# Designing an antibody against GfV-B65-ORF1

An aspartate flanked by a lysine and an isoleucine stands out on the helical surface of GfV-B65-ORF1, an Ichnoviriform protein and the target of this antibody Fv. All structures and outcomes here are computed by modelling the interface, not measured.

Target: MIICLSLFFRSSIATMSGHLGGSEWVDKLVADIIACDNELQAYTQLEKIGTDEKIKMATIRAKKEMLIVELRRAVRFWSVVPAYIKDIILSSTM

Starting binder: VH: EVKLVESGGGLVQPGGSLKLSCAASGITSSKSLDSWVRQTPEKRLEWVAYIYNVGNDKYYPDTVKGRFTISRDNAKNSLYLQMSSLRSEDTAMYYCARLEFGRSPRLKKMVWGAGTTVTVSS VL: DIQMTQSPSSLSASLGGKVTITCKASQDIKNFLAWYQHKPGKGPRLLIQYPSNLQPDIPSRFTGSGSGRDYSFSISNLEPEDIAIYYCLQYFGSYTFGGGTQLEIK

Backbone model:
């Protein structure tokens, strides 16, 4: 019980992808969120946005929101959340 | 589009006080990071305060902590900087800046005002 | 906190030329670095964020690169409107500007 709680709050959790937060997992989530934003920004530069483009943009937005949910979960036990993560979390539409 | 207009700058003696105001129009999101940034006569840019509109978290660098207070009035869409115990090194052009957290990918840039000048001189 | 060392403090270059400005952070800032242009009478203008992501309204002759602690910014095909002060900004921890670089065109 005590060991499980310690692992739940400690850095050893960082090596377990998709279960609890860690610096490598957080770095991947952040990079993937930024990639979503870059894709979306590229669509805003298009002269014409048709139905296919709107569907792709909606898919990327949904992926981004899921990644932010995972990011929020990954950092929920951090004593201090750095500004770059706080700003990303605040970019959620939820 | 978001527009920001600073006011309240002027000449003040060391040890004096001054309150800066920033009126915002064209606001599109209730979630924001609002800031005061100054440019010194030496052309350095320095963050002097910021506030998150969600959670009301505030930040001050050590150079102004305890002397400056950032605040918002959401009903007036206004941002304030109360400055006290002013020193000559506080002489600068003061800008307000707003970053909105919204859905649009094209709105990831901070919007700035044109600035208001504060001169602290005896 | 995080210090940003920007160099050089001033540059002079010819029209059509190329200049490079560097910023070094006191710690790894994980690519949370932006470049700003500042002209008198206006607020700072965002050019690049996440070291290489060019803003939509900014010409492609502006480029950025770097990682970790070391970042660089270049302007090619210099034009008269490029006369300005340029700043890096770290937004990893809090927010810290570099010391600025005054660009002049001779």
């Amino acid at each position: 019980m005590i060991i499980c709680l310690s692992l739940f709050f400690r850095s050893s959790i960082a090596t377990m992808s998709g279960h609890l937060g860690g610096s490598e997992w957080v770095d991947k989530l952040v990079a993937d969120i930024i990639a979503c934003d870059n894709e979306l920004q590229a669509y805003t530069q298009l002269e014409k946005i048709g139905t296919d483009e709107k569907i792709k943009m909606a898919t990327i937005r949904a992926k981004k929101e899921m990644l932010i949910v995972e990011l929020r979960r990954a950092v929920r036990f951090w004593s201090v959340v750095p500004a770059y993560i706080k700003d990303i979390i605040l970019s959620s539409t939820m | 589009e978001v527009k920001l207009v600073e006011s309240g700058g002027g000449l003040v003696q060391p040890g004096g006080s001054l309150k800066l105001s920033c009126a915002a129009s064209g606001i599109t999101s209730s979630k924001s990071l609002d800031s005061w940034v100054r440019q010194t006569p030496e052309k350095r840019l320095e963050w002097v305060a910021y506030i998150y509109n969600v959670g009301n978290d505030k930040y001050y660098p050590d150079t102004v902590k305890g002397r400056f207070t950032i605040s918002r009035d959401n009903a007036k869409n206004s941002l304030y900087l109360q400055m006290s115990s002013l020193r000559s090194e506080d002489t600068a052009m003061y800008y307000c800046a707003r970053l909105e957290f919204g859905r649009s990918p094209r709105l990831k840039k901070m919007v700035w005002g044109a600035g208001t000048t504060v001169t602290v001189s005896s | 906190d995080i210090q940003m060392t920007q160099s050089p403090s001033s540059l002079s270059a010819s029209l059509g030329g190329k200049v490079t400005i560097t910023c070094k952070a006191s710690q790894d800032i994980k690519n949370f670095l932006a470049w700003y242009q500042h002209k008198p009478g206006k607020g700072p203008r965002l050019l690049i964020q996440y070291p290489s992501n060019l803003q939509p309204d900014i010409p492609s002759r502006f480029t950025g690169s770097g990682s970790g602690r070391d970042y660089s910014f270049s302007i090619s095909n210099l034009e008269p409107e490029d006369i300005a002060i340029y700043y890096c900004l770290q937004y990893f921890g809090s927010y810290t500007f570099g010391g600025g670089t005054q660009l002049e065109i001779k």

HC and LC mark the binder's heavy and light chains, each numbered sequentially; unmarked residues belong to the target. Each design is built on and compared with the incumbent, the best so far.

## HC Pro105→Ala + HC Lys108→Tyr + LC Tyr91→Glu

Problem: Could these swaps cost the binder some of its grip?

Solution: Yes, the predicted grip loosens. In CDR-H3, HC Ala105 loses proline's glancing contact with Gln41, while HC position 108 holds no steady contact either way. LC Glu91 in CDR-L3 skims Tyr84, as tyrosine did. Backbone hydrogen bonds from LC Leu54 to Gln41 and LC Gly93 to Ala83 disappear, suggesting indirect damage. The starting binder stays.

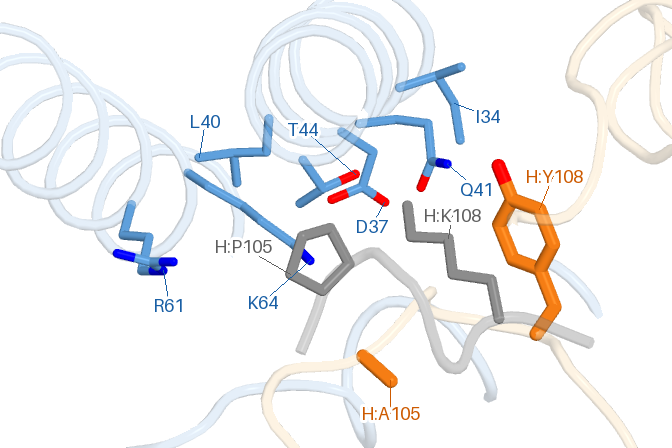
HC Pro105→Ala + HC Lys108→Tyr near Asp37 and Gln41, with old side chains gray, new ones orange and target residues blue. Throughout, dashed lines are the polar contacts of just the one model drawn; the text goes by what most predictions agree on, which may be fewer bonds.

## HC Tyr52→Lys + HC Pro105→Phe + LC Pro56→Gln

Problem: Should this be considered a gain-of-binding variant?

Solution: No, it loses much of its predicted binding, and no reliable pose emerges. HC Tyr52 in CDR-H2 had rested against Lys86, Asp87 and Leu90 and hydrogen-bonded to Asp87; both prolines only brushed the target. Trading that ring for a positive charge near Lys86 is a plausible culprit, though not isolated.

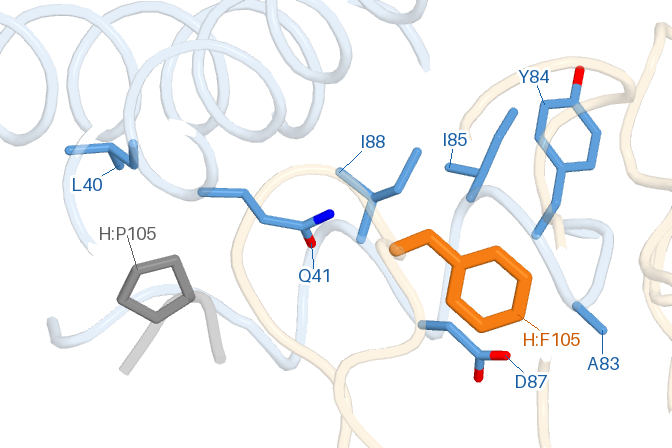
HC Pro105→Phe laid onto the earlier pose, near Gln41, Tyr84 and Ile88.

## HC Lys31→Arg + LC Gly93→Phe + LC Tyr95→Arg

Problem: True or false: this variant binds less tightly than the incumbent.

Solution: False; it is predicted to bind more tightly. In CDR-H1, HC Arg31 keeps lysine's hydrogen bond to the Ser92 backbone, drops the one to Leu90 and leans on Ser91. In CDR-L3, LC Phe93 retains the backbone bond to Ala83 and adds nonpolar contact with Val80 and Pro82, which glycine cannot offer. LC Arg95 turns a hydrogen bond with Asp87 into a salt bridge. Neighboring LC Tyr91 and LC Phe92 gain backbone bonds to Tyr84 and Ala83, respectively. All three swaps carry forward, sharing the credit.

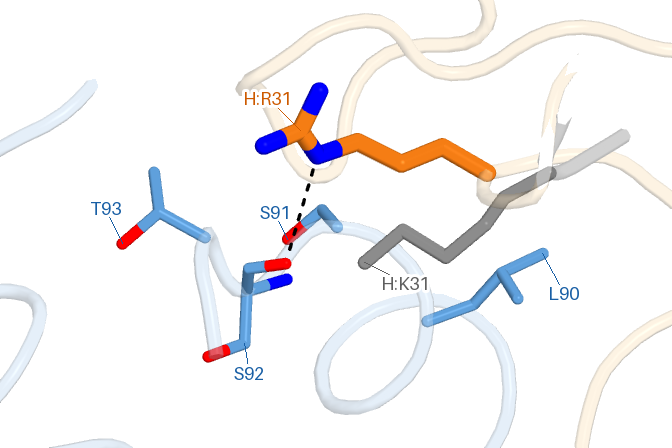
HC Lys31→Arg beside Leu90, Ser91, Ser92 and Thr93.

## HC Tyr50→Leu

Problem: Is binding preserved with HC Tyr50→Leu?

Solution: No, predicted binding is greatly reduced. This CDR-H2 tyrosine only grazes Ala83, and leucine makes no lasting contact. So small a change hardly explains the drop; the ring may support neighboring loops.

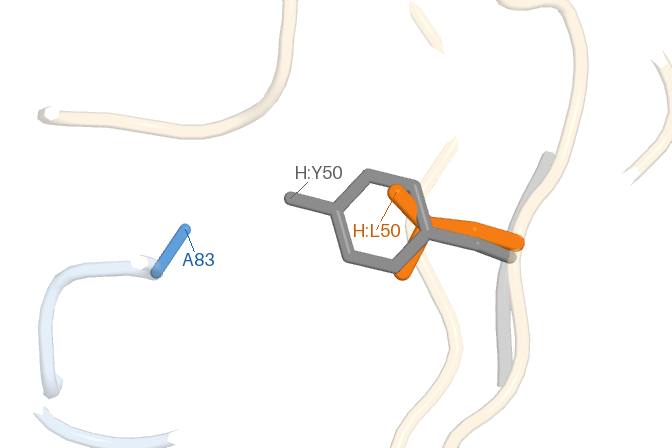
HC Tyr50→Leu near Ala83.

## HC Asp57→Ser + LC Phe92→Arg + LC Phe93→Lys

Problem: Could these swaps weaken the binder's hold?

Solution: Yes, the modelled hold weakens sharply, leaving no dependable pose. Serine cannot replace the salt bridge from HC Asp57 in CDR-H2 to Lys86. Two positive side chains also replace the rings covering Val80, Pro82 and Tyr84, probably a poor match for that largely nonpolar patch.

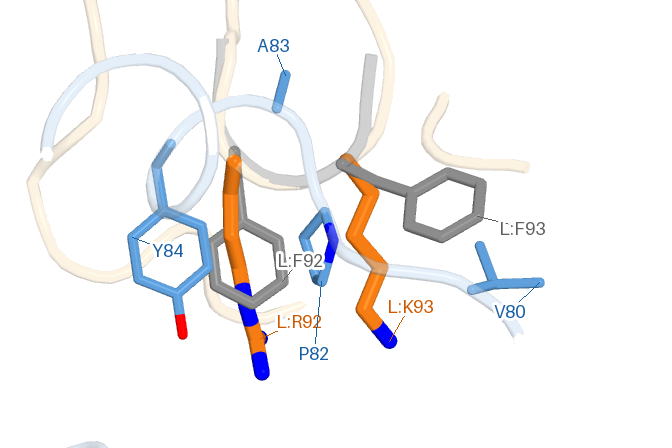
LC Phe92→Arg + LC Phe93→Lys laid onto the earlier pose, near Val80, Pro82 and Tyr84.

## HC Tyr50→Asn + HC Gly102→Arg + LC Phe32→Leu

Problem: Does this design count as a gain of binding?

Solution: No, the predicted loss is large, and the pose is unresolved. HC Tyr50 again loses its ring. HC Gly102, which skimmed Ser91 from CDR-H3, becomes bulky, and LC Phe32 in CDR-L1 gives up the aromatic face it laid against Val30 and Tyr84. Any of these could be responsible.

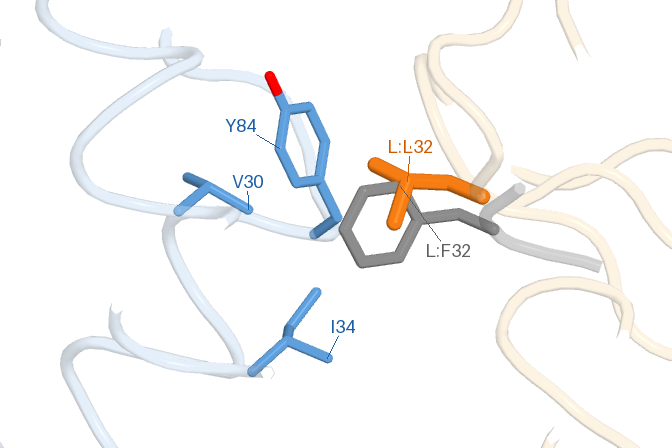
LC Phe32→Leu near Val30, Ile34 and Tyr84.

## HC Pro105→Ile + HC Arg106→Tyr

Problem: True or false: this pair leaves the binder less tightly bound.

Solution: False; computed binding is tighter. HC Pro105 had settled against Asp37 and Ile88. Isoleucine contacts Ile34 and Asp37 and hydrogen-bonds to Asp37 through its backbone, which now has the amide hydrogen proline lacks. HC Tyr106 gives up arginine's Asp37 salt bridge and Gln41 contact, but keeps the Asn38 hydrogen bond and lies against that residue. A closer fit along this helix may outweigh the lost charge pair. Both swaps join the incumbent.

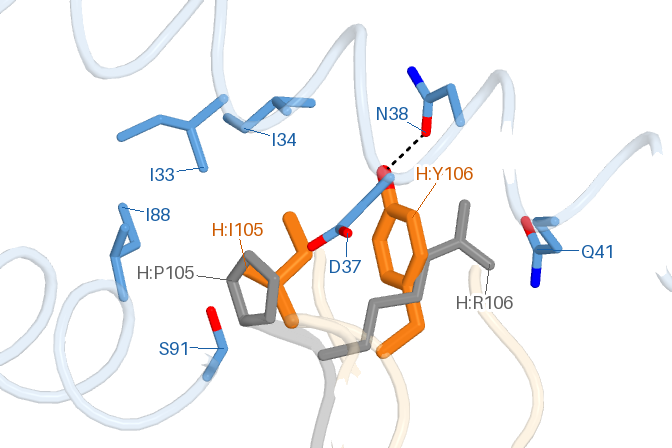
HC Pro105→Ile + HC Arg106→Tyr near Ile34, Asp37 and Asn38.

## LC Tyr50→Ile + LC Phe92→Tyr + LC Phe93→Pro

Problem: Does binding survive these swaps intact?

Solution: No, it is predicted to fall. LC Ile50 in CDR-L2 loses tyrosine's contact with Ile34. LC Tyr92 still meets Tyr84 but lacks the backbone bonds to Ala83 and Tyr84. LC Pro93 keeps Pro82 and the Ala83 bond while losing Val80. Thinner packing and weaker backbone pairing may both contribute.

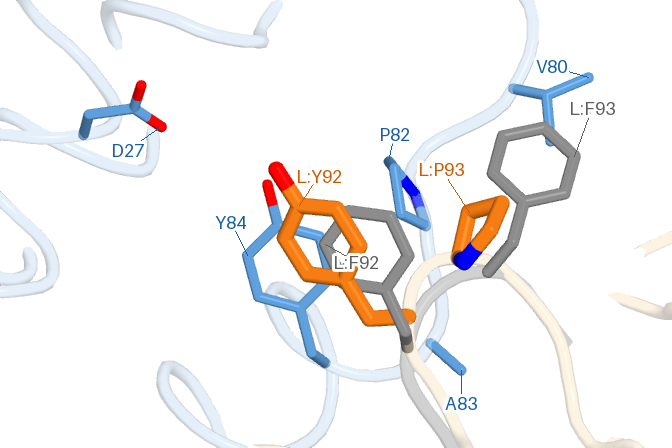
LC Phe92→Tyr + LC Phe93→Pro near Val80, Pro82, Ala83 and Tyr84.

## HC Arg31→Lys + HC Tyr52→Phe + LC Phe92→Val

Problem: Could this combination cost the binder grip?

Solution: Yes, the predicted grip loosens greatly. HC Phe52 still touches Lys86 and Leu90 but has no hydroxyl to bond with Asp87. HC Lys31 exchanges a bond to the Leu90 backbone for bonds to those of Ser92 and Thr93. LC Val92 keeps phenylalanine's contacts, though LC Phe93 slips off Val80. The missing hydroxyl is a suspect, but is never tested alone.

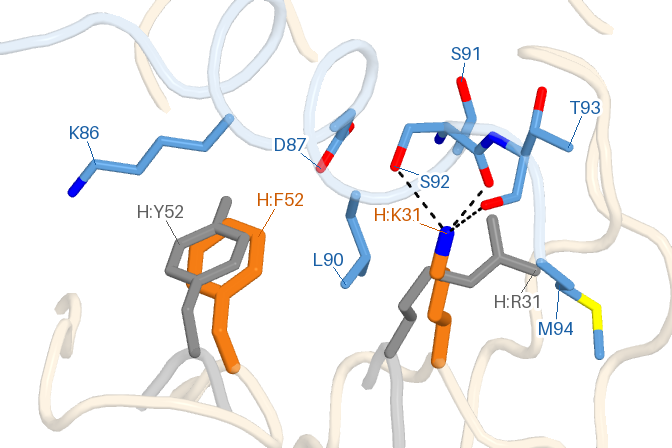
HC Arg31→Lys + HC Tyr52→Phe near Lys86, Asp87, Leu90 and Ser92.

## HC Arg103→Ser + HC Lys108→Ala + LC Phe93→Pro

Problem: Should this variant be classed as gaining binding?

Solution: No, computed binding drops steeply. HC Ser103 in CDR-H3 retains arginine's contacts, but HC Ala108 removes a salt bridge that lysine has by now formed with Asp87. LC Pro93 again loses Val80, and LC Phe92 loses both backbone bonds, suggesting that proline distorts CDR-L3. The salt bridge from LC Lys30 to Asp27 also goes.

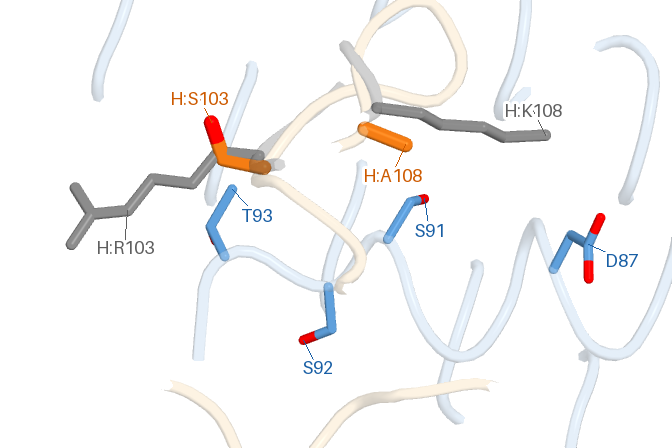
HC Arg103→Ser + HC Lys108→Ala near Asp87 and Thr93.

## HC Gly102→Gln + HC Tyr106→Arg + LC Phe32→Leu

Problem: True or false: this design binds less tightly than the incumbent.

Solution: True, far less tightly in the prediction, with no trustworthy pose. HC Tyr106 had engaged Asn38, and LC Phe32 had touched Tyr84 and Ile88. An earlier incumbent accommodated HC Arg106, so suspicion falls more on crowding at HC position 102, beside Leu90 and Ser91, or on losing the LC ring.

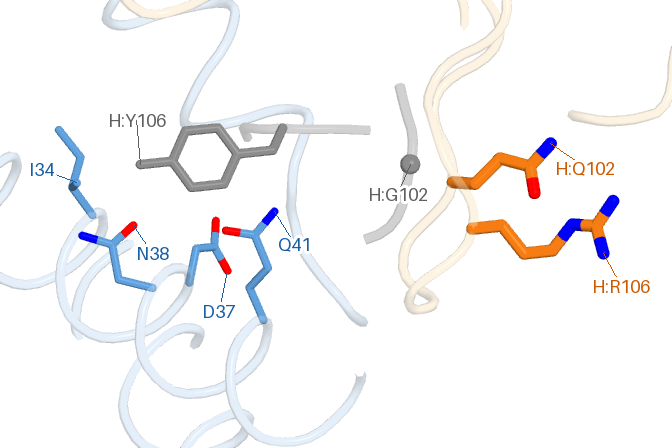
HC Gly102→Gln + HC Tyr106→Arg laid onto the earlier pose, near Asp37 and Asn38.

## HC Arg103→Ser

Problem: Is binding preserved with HC Arg103→Ser alone?

Solution: Yes, predicted binding is essentially preserved, and the incumbent stays. Serine still touches Thr93 and hydrogen-bonds to Lys64 through its backbone, so the long charged side chain seems dispensable. The earlier loss involving this swap probably came from HC Lys108→Ala, LC Phe93→Pro or both.

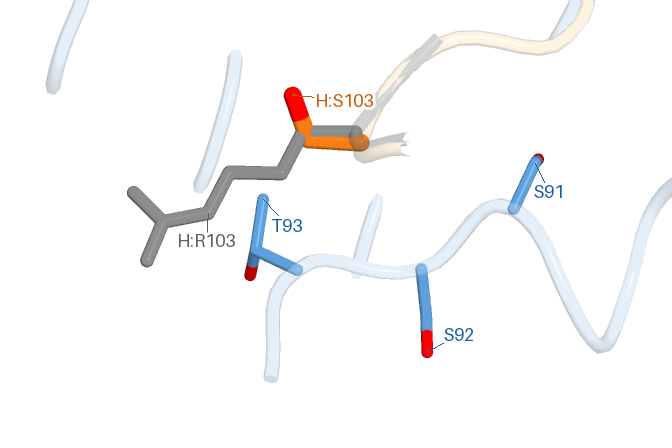
HC Arg103→Ser beside Ser91, Ser92 and Thr93.

## HC Tyr106→Glu + HC Lys108→Gln + LC Ser94→Leu

Problem: Could these changes loosen the binder's grip?

Solution: Yes, the modelled grip loosens drastically, and no convincing pose remains. Glutamate replaces the ring on Asn38 and may be repelled by nearby Asp37. Glutamine cannot maintain the Asp87 salt bridge, and leucine adds bulk where LC Ser94 brushed Ala83. Their separate effects are unknown.

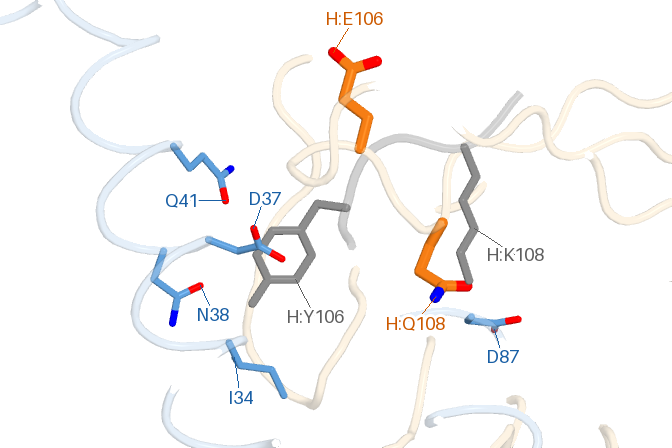
HC Tyr106→Glu + HC Lys108→Gln near Asp37, Asn38 and Asp87.

## HC Met110→Val

Problem: Is HC Met110→Val a gain-of-binding swap?

Solution: Yes, it gains predicted binding and is carried forward. Neither side chain at this CDR-H3 position steadily touches the target. Elsewhere, LC Phe32 regains contact with Val30 and LC Asn53 hydrogen-bonds to Gln41. The shorter, branched valine may subtly reposition the loops, though the contacts do not establish how.

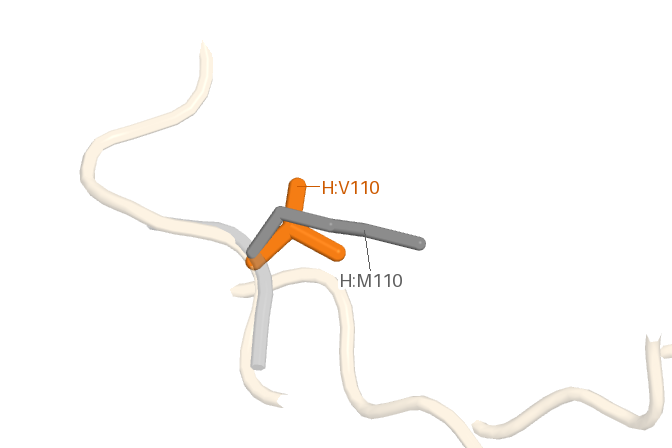
HC Met110→Val, with the old binder laid onto the new pose and no target residue close enough to draw.

## HC Phe101→His + HC Ser104→Arg

Problem: True or false: these swaps make binding less tight.

Solution: True, the prediction is weaker. In CDR-H3, HC Phe101 lay against Asp87 and Leu90, whereas the more polar histidine meets Ser91. HC Arg104 reaches Asp37 and hydrogen-bonds to Gln41, improving on serine's faint contacts. However, HC Val54 leaves Leu90 and LC Asn53 loses its Gln41 bond. Uncovering Leu90 may cost more than arginine adds.

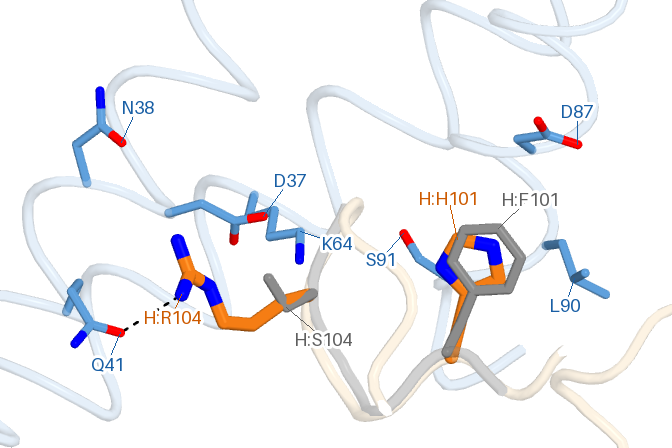
HC Phe101→His + HC Ser104→Arg near Asp37, Gln41, Asp87 and Leu90.

## LC Tyr91→Phe

Problem: Is binding preserved with LC Tyr91→Phe?

Solution: Yes, computed binding is about the same, so the incumbent stands. Either ring only skims Ala83, Tyr84 and Asp87, and the hydroxyl appears unimportant. Elsewhere, HC Arg103 gains a bond to the Thr93 backbone while some contacts with Val30, Ile34 and Ile88 fade.

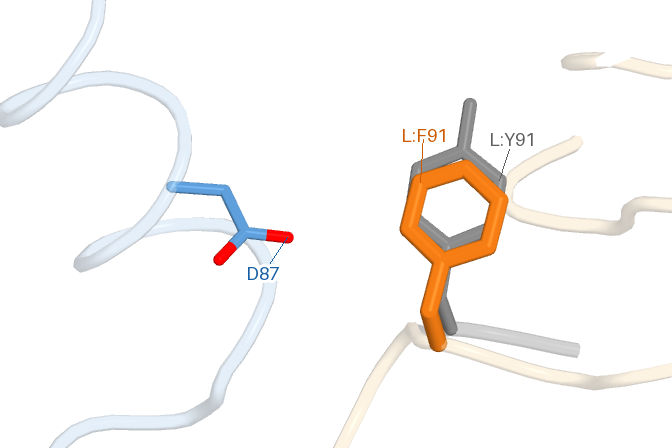
LC Tyr91→Phe near Asp87.

## What this target wants

The best design combines HC Lys31→Arg + HC Pro105→Ile + HC Arg106→Tyr + HC Met110→Val + LC Gly93→Phe + LC Tyr95→Arg. It is predicted to bind far better than the starting antibody, with a confidently modelled interface.

Final binder: VH: EVKLVESGGGLVQPGGSLKLSCAASGITSSRSLDSWVRQTPEKRLEWVAYIYNVGNDKYYPDTVKGRFTISRDNAKNSLYLQMSSLRSEDTAMYYCARLEFGRSIYLKKVVWGAGTTVTVSS VL: DIQMTQSPSSLSASLGGKVTITCKASQDIKNFLAWYQHKPGKGPRLLIQYPSNLQPDIPSRFTGSGSGRDYSFSISNLEPEDIAIYYCLQYFFSRTFGGGTQLEIK

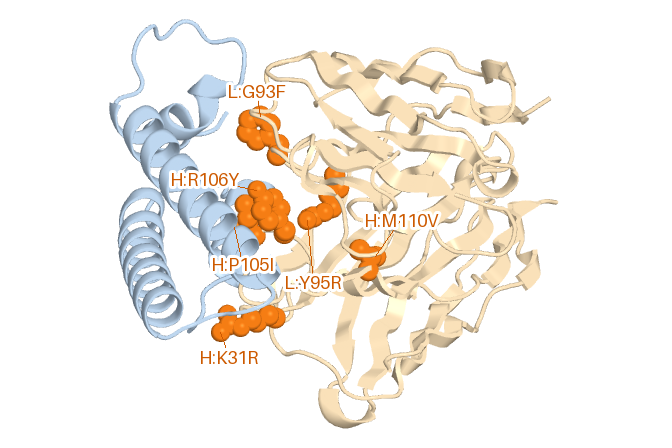
The final complex, with the target pale blue, the binder pale orange and side chains changed from the start as orange spheres.

The predictions favor surrounding Asp87 with a hydroxyl from HC Tyr52 and a positive charge from LC Arg95, while HC Asp57 pairs with Lys86 and LC Lys30 with Asp27. They favor nonpolar cover nearby: HC Phe101 and HC Val54 on Leu90, LC Phe32 on Val30 and Tyr84, and LC Phe92 and LC Phe93 along Pro82 to Tyr84, with their backbone bonds intact. HC Ile105 suits Ile34 and Ile88, HC Tyr106 suits Asn38, and HC Arg31 offers hydrogen bonds to the backbone of Ser92 and Thr93.

Away from the main contacts, single swaps favor HC Val110 and keeping HC Tyr50, while HC position 103 tolerates serine and LC position 91 phenylalanine. Combined swaps argue, less certainly, against enlarging HC Gly102, neutralizing HC Lys108, putting acid near Asp37, or replacing the CDR-L3 phenylalanines with charged residues or proline.